Q: What is the target?

A: It is Ner, a DNA-binding transcriptional regulator of phage Mu, from Gammaproteobacteria.

Q: The target sequence is: MERFDRDWHKADIKAALEKAGTNYEKLAEEHGIAGSTLRNALRFKYPKCERIIAQKIGVEPEVIWPSRYSQKCA

The starting antibody Fv is: VH: QVQLQQSGAELMKPGASVKISCKATGYTGTNLSLAWVKQRPGHGLEWIGEIAVQFGLTNYNEKFKGKATFTADTSSNTAYMQLSSLTSEDSAVYYCARVDDDLEIITYWGQGTTLTVSS VL: DIQMTQTTSSLSASLGDRVTISCRASQDLDDELNWYQQKPDGTVKLLIYYASNLHSGVPSRFSGSGSGTDYSLTISNLEQEDIATYFCQQSYASPITFGGGTKLEIK

Where does it sit?

A: It is modelled against the target's helical stretch from S36 to R43, the loop residues F44 and Y46, and nearby H9 and K10. Numbering is sequential along each chain, and binder residues are marked VH or VL. All structures and outcomes here are model predictions, plausible but not verified by measurement.

Q: Each step is compared with the reference, the best design so far. The first combines VH N59->Y and D101->A. VH N59 hydrogen-bonds to the backbone of target R43 and touches F44, while VH D101 rests against target S36. What happens?

A: The pair ranks worse, and no reliable pose emerges. Removing either polar side chain could be responsible.

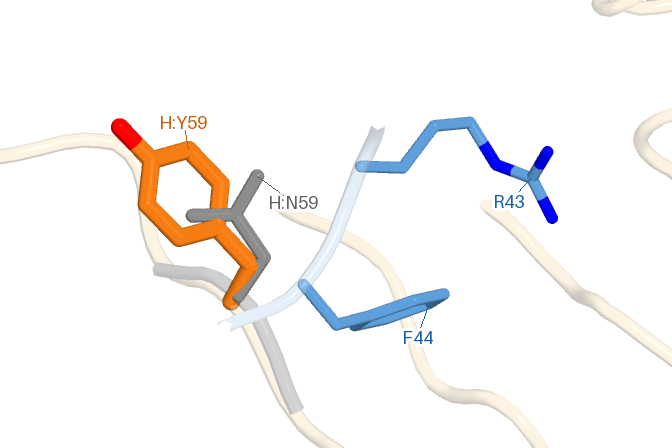
VH N59->Y near target R43 and F44, with the old side chain gray, the new one orange and target residues blue. The close-ups each come from a single predicted structure, whose polar contacts are dashed; only those that persist from model to model count as bonds in the text.

Q: What about VH V99->K, where the valine only grazes target R43?

A: It ranks lower. The lysine lies against target R43, and the hydrogen bonds from VH S33 to R43 and VL E32 to H9 disappear. Repulsion between positive charges probably outweighs a new salt bridge from VH E104 to R43.

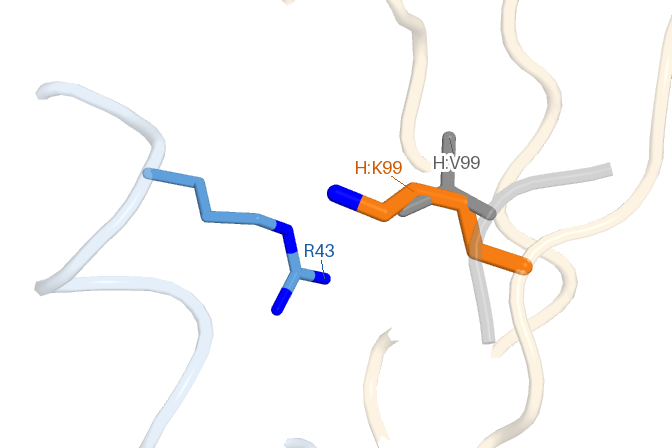
VH V99->K beside target R43.

Q: Next come VH S33->L and A52->L. The serine hydrogen-bonds to target R43, and the alanine contacts F44.

A: This variant ranks far worse and cannot be placed with confidence. Two larger side chains may overcrowd the space around target F44.

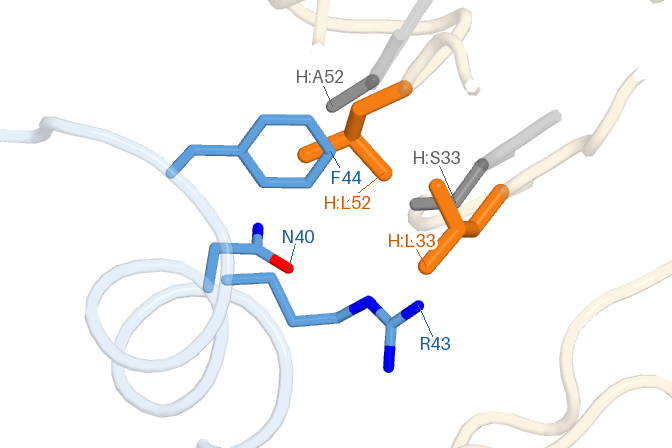
VH S33->L and A52->L with target N40, R43 and F44.

Q: And VH S33->I alone, replacing that same hydrogen-bonding serine?

A: It ranks higher and becomes the reference. The isoleucine packs against target F44, although VH E50 loses its packing against R43. Covering the aromatic ring seems worth more than the serine's hydrogen bond.

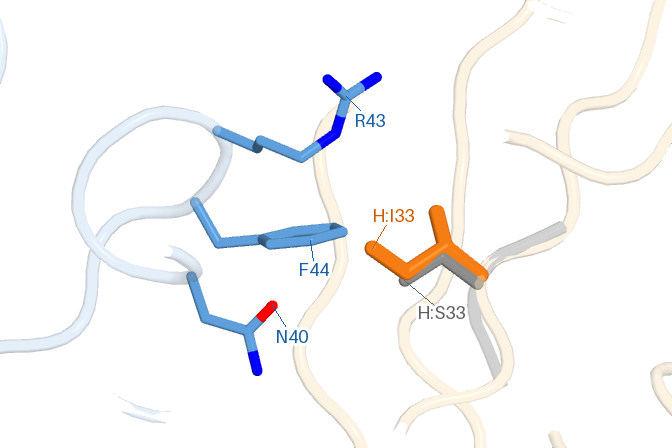
VH S33->I with target N40, R43 and F44.

Q: How do VH I51->E and L57->M fare? The isoleucine brushes target F44, and the leucine lies across N40, F44 and Y46.

A: They rank worse. Both positions keep their contacts, but VL E32 loses its hydrogen bond to target H9. Position 51 usually faces into the VH domain, where a charge may be unwelcome.

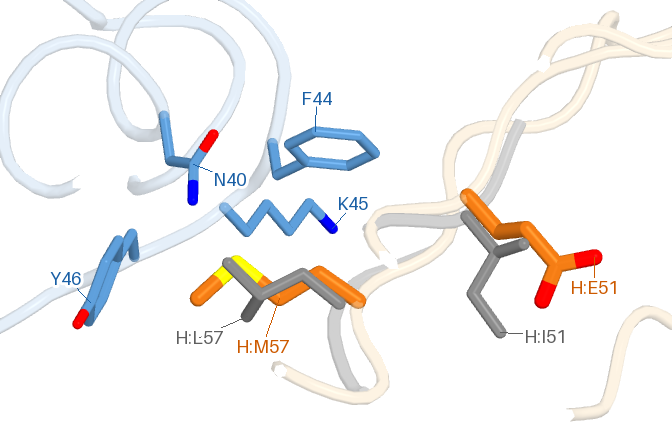
VH L57->M and I51->E with target N40, F44, K45 and Y46.

Q: Now take VH T30->L with L57->I. The threonine just reaches target S36, and the leucine again covers N40, F44 and Y46.

A: The design ranks far lower. VH L30 has no lasting target contact, VH I57 keeps the same three partners, and VH F55 gains target Y46. These small shifts do not explain so large a drop.

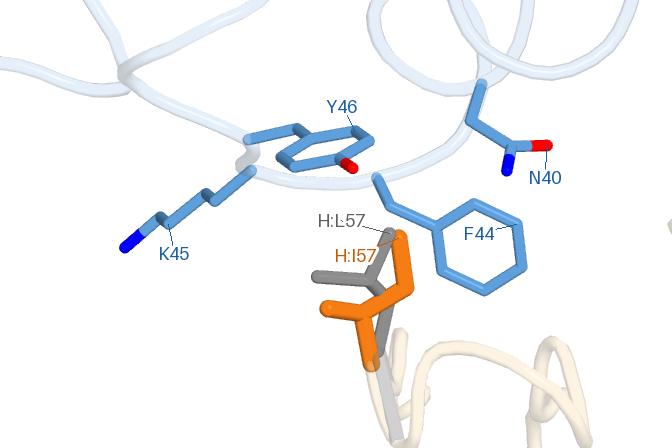
VH L57->I with target N40, F44, K45 and Y46.

Q: What of VH N31->Y and F55->N? The asparagine hydrogen-bonds to target N40 and the S36 backbone, and the phenylalanine leans on T37.

A: Together they rank far worse, leaving the pose uncertain. A small polar anchor and an aromatic contact are replaced at once, so either could matter.

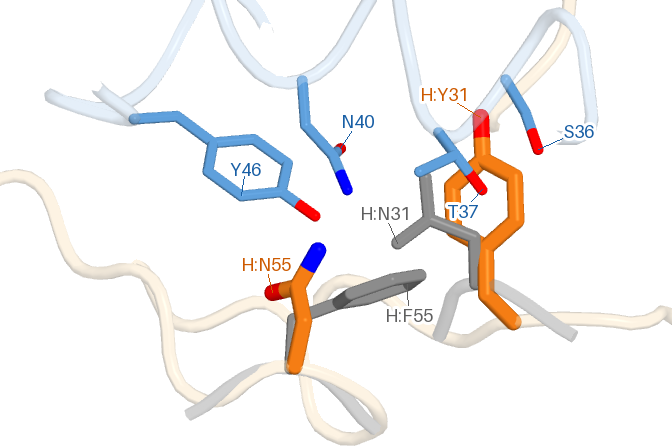
VH N31->Y and F55->N, laid onto the reference pose, with target S36, T37, N40 and Y46.

Q: Suppose VH N31->L replaces that asparagine, while VH E104->R replaces the salt-bridge partner of target K10?

A: That ranks far lower, with no dependable pose. Leucine cannot make the asparagine's side-chain hydrogen bonds, and arginine would face the positive target residues K10, R39 and R43. Both are plausible causes.

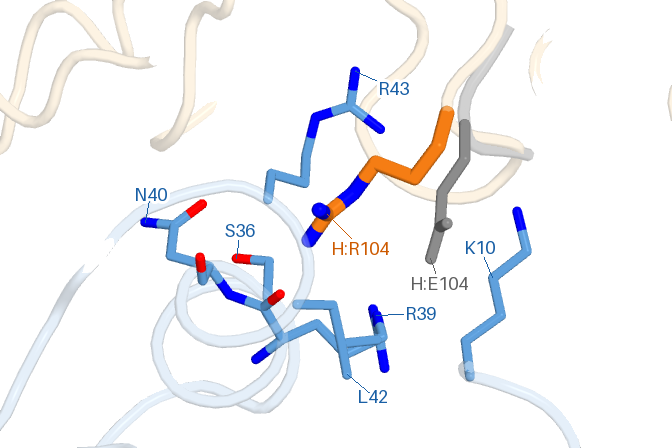
VH E104->R, laid onto the reference pose, with target K10, S36, R39, N40, L42 and R43.

Q: VH D102 forms a salt bridge with target R39. What does D102->E do?

A: The ranking is essentially unchanged, so the reference stays. The glutamate hardly reaches target R39, but VH D101 takes over the salt bridge, which probably compensates.

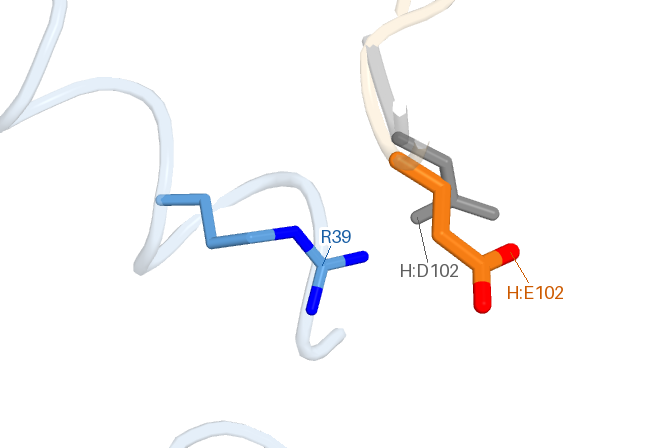
VH D102->E near target R39.

Q: The next step pairs VH I51->L with D101->H. The isoleucine skims target F44, and the aspartate now only skims S36 and R39.

A: It ranks worse. VH L51 remains marginal, VH H101 settles against target S36, and the VL S91 backbone gains a hydrogen bond to K10. Those gains do not explain the result, though losing an acid near target R39 might.

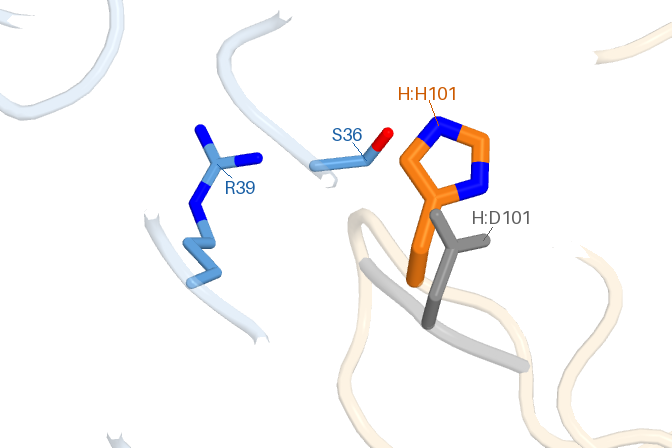
VH D101->H with target S36 and R39.

Q: And VH E50->Q? The glutamate forms a salt bridge with target R43 and contacts F44.

A: It ranks about the same and is not kept. Glutamine retains target F44 but loses the bridge, and the links from VH E104 to K10 and VL E32 to H9 also go. New hydrogen bonds from VH N31 and D101 to target S36, plus VH I33 packing against R43, may offset this.

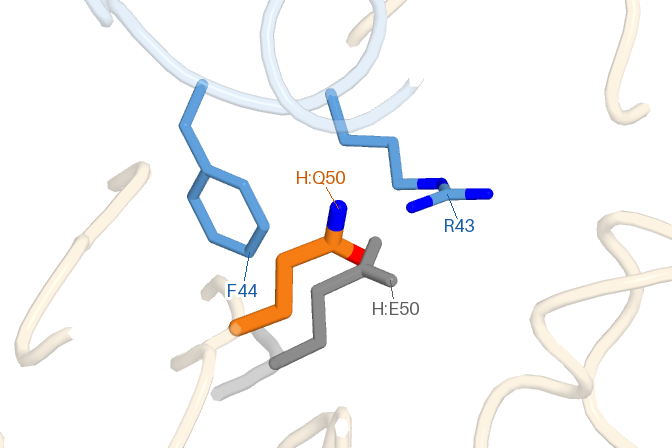
VH E50->Q with target R43 and F44.

Q: What follows from VH I51->V and E104->V, given the isoleucine's light touch on target F44 and the glutamate's bridge to K10?

A: The variant ranks far worse. VH V51 still only brushes target F44, VH V104 and V99 pack against R43, and the VH D101 backbone bonds to R39. Valine at 104 offers no polar group to these charged surroundings, a possible cause, though position 51 may contribute.

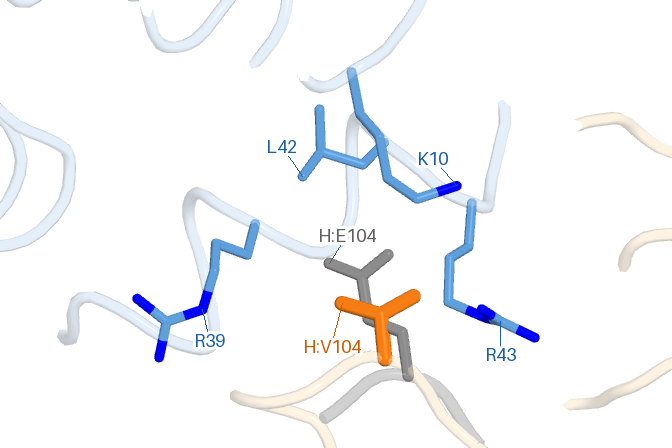
VH E104->V with target K10, R39, L42 and R43.

Q: Consider VH I33->H and D102->Y. The isoleucine contacts target F44, and the aspartate pairs with R39.

A: They rank lower. The histidine keeps target F44 and hydrogen-bonds to N40, and VH F55 gains Y46, but the tyrosine scarcely meets R39. No acid takes over the salt bridge this time, which may explain the decline.

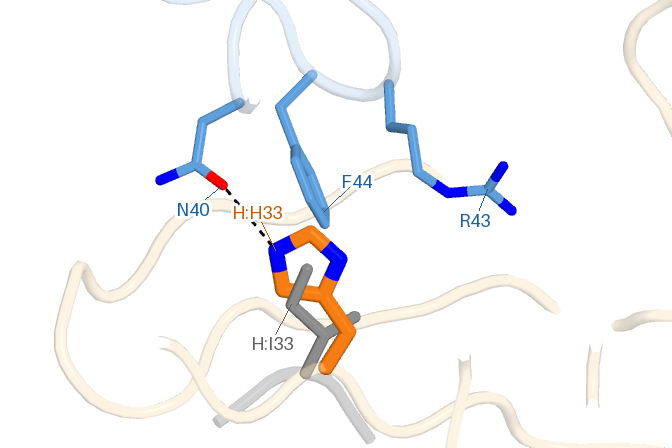
VH I33->H with target N40, R43 and F44.

Q: How about VH D102->E with E104->Q? The old residues form salt bridges with target R39 and K10, respectively.

A: The combination ranks better and is the new reference. VH Q104 nestles against target K10, L42 and R43 and hydrogen-bonds to R43. VH E102 sits near the like-charged target E25, while VH D101 bridges to R39. VH V99 also gains packing against R43, and the VL S91 backbone bonds to K10. Since VH D102->E alone is neutral, the glutamine probably drives the gain by combining packing with hydrogen bonding.

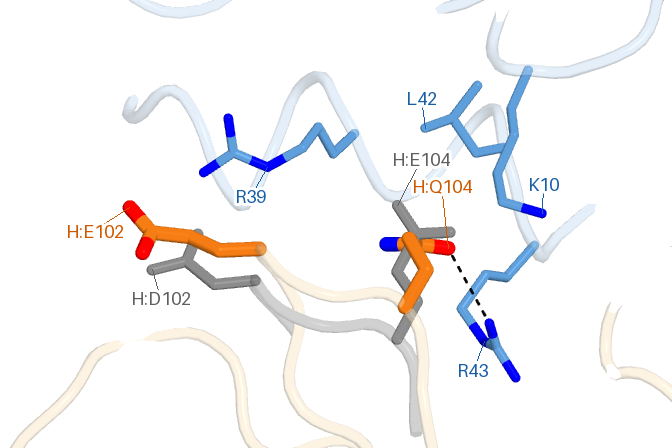
VH E104->Q and D102->E with target K10, R39, L42 and R43.

Q: What about VL E32->D and A93->P? The glutamate hydrogen-bonds to target H9 and bridges to K10, and the alanine has no persistent target contact.

A: This ranks higher, and both substitutions join the reference. The aspartate keeps both links and adds packing against target H9, while the proline grazes R6. The VL S91 bond to K10 is lost. The shorter acid may fit more snugly, or proline may stiffen the loop; their effects cannot be separated.

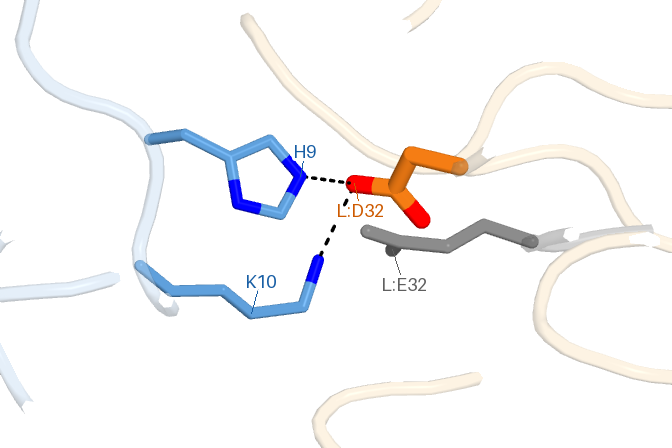
VL E32->D with target H9 and K10.

Q: Next are VH N59->F and Q104->W. The asparagine bonds to the target R43 backbone and touches F44. The glutamine contacts target K10, L42 and R43, bonding to R43 through both backbone and side chain.

A: The pair ranks far lower. VH F59 keeps only target F44. VH W104 spreads to R39 and N40, but only its backbone bond to R43 survives. VH N31 also loses its bond to the target S36 backbone. The added bulk apparently cannot make up for the missing hydrogen bonds.

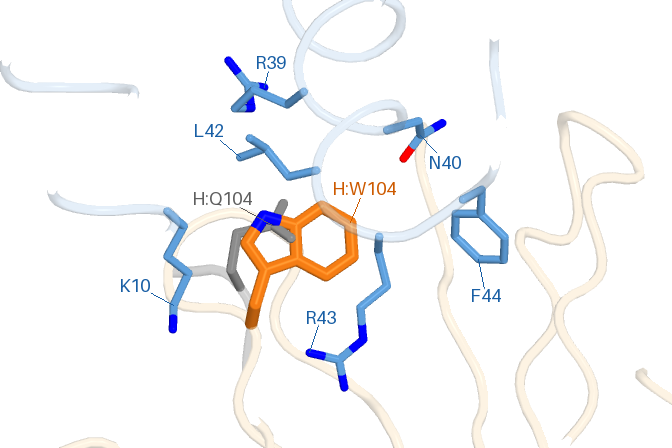
VH Q104->W with target K10, R39, N40, L42, R43 and F44.

Q: And VH N31->F, where the asparagine rests against target S36 and hydrogen-bonds to its backbone and to N40?

A: On its own, it ranks far worse. The ring lies against target T37 and N40, and both hydrogen bonds are gone. This suggests the position needs a compact polar group, consistent with the tyrosine and leucine variants.

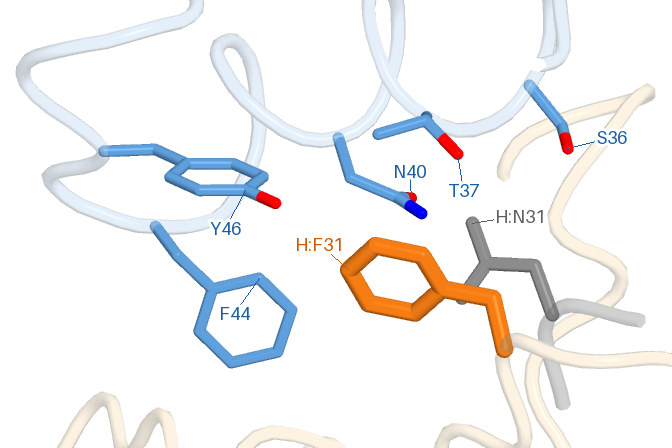
VH N31->F with target S36, T37, N40, F44 and Y46.

Q: Which design is best overall?

A: The one carrying VH S33->I, D102->E and E104->Q with VL E32->D and A93->P. It ranks far better than the start, with a confidently predicted interface.

Its sequence is: VH: QVQLQQSGAELMKPGASVKISCKATGYTGTNLILAWVKQRPGHGLEWIGEIAVQFGLTNYNEKFKGKATFTADTSSNTAYMQLSSLTSEDSAVYYCARVDDELQIITYWGQGTTLTVSS VL: DIQMTQTTSSLSASLGDRVTISCRASQDLDDDLNWYQQKPDGTVKLLIYYASNLHSGVPSRFSGSGSGTDYSLTISNLEQEDIATYFCQQSYPSPITFGGGTKLEIK

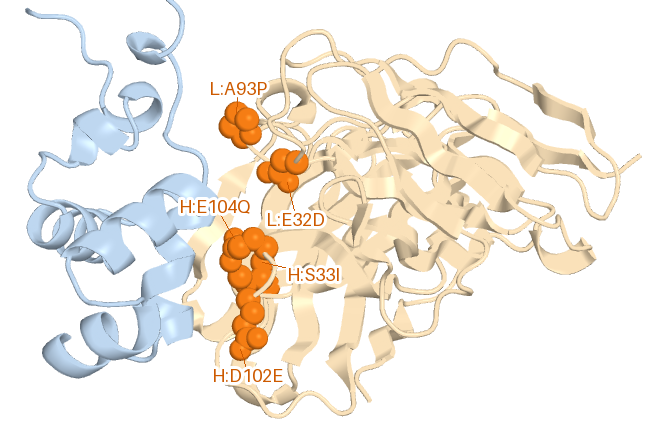
The final complex, with the target pale blue, the binder pale orange and side chains that differ from the start as orange spheres.

Q: What does this target want from a binder?

A: The predictions favor nonpolar cover for target F44 from VH I33, A52 and L57, with VH F55 beside T37. Around that patch they favor well-placed hydrogen bonds: VH N31 to target S36 and N40, VH N59 to the R43 backbone, and VH Q104 to R43. Acids suit the basic side chains, with VH D101 at target R39 and VL D32 at K10 and H9, although the charge of VH E50 at R43 appears dispensable.

They disfavor positive charge near target R43 and large or nonpolar replacements for VH N31. With less certainty, because those substitutions come in pairs, they also disfavor aromatics at VH 59, purely nonpolar or bulky residues at VH 104, changes at VH 51 or 57, and leaving target R39 without an acidic partner.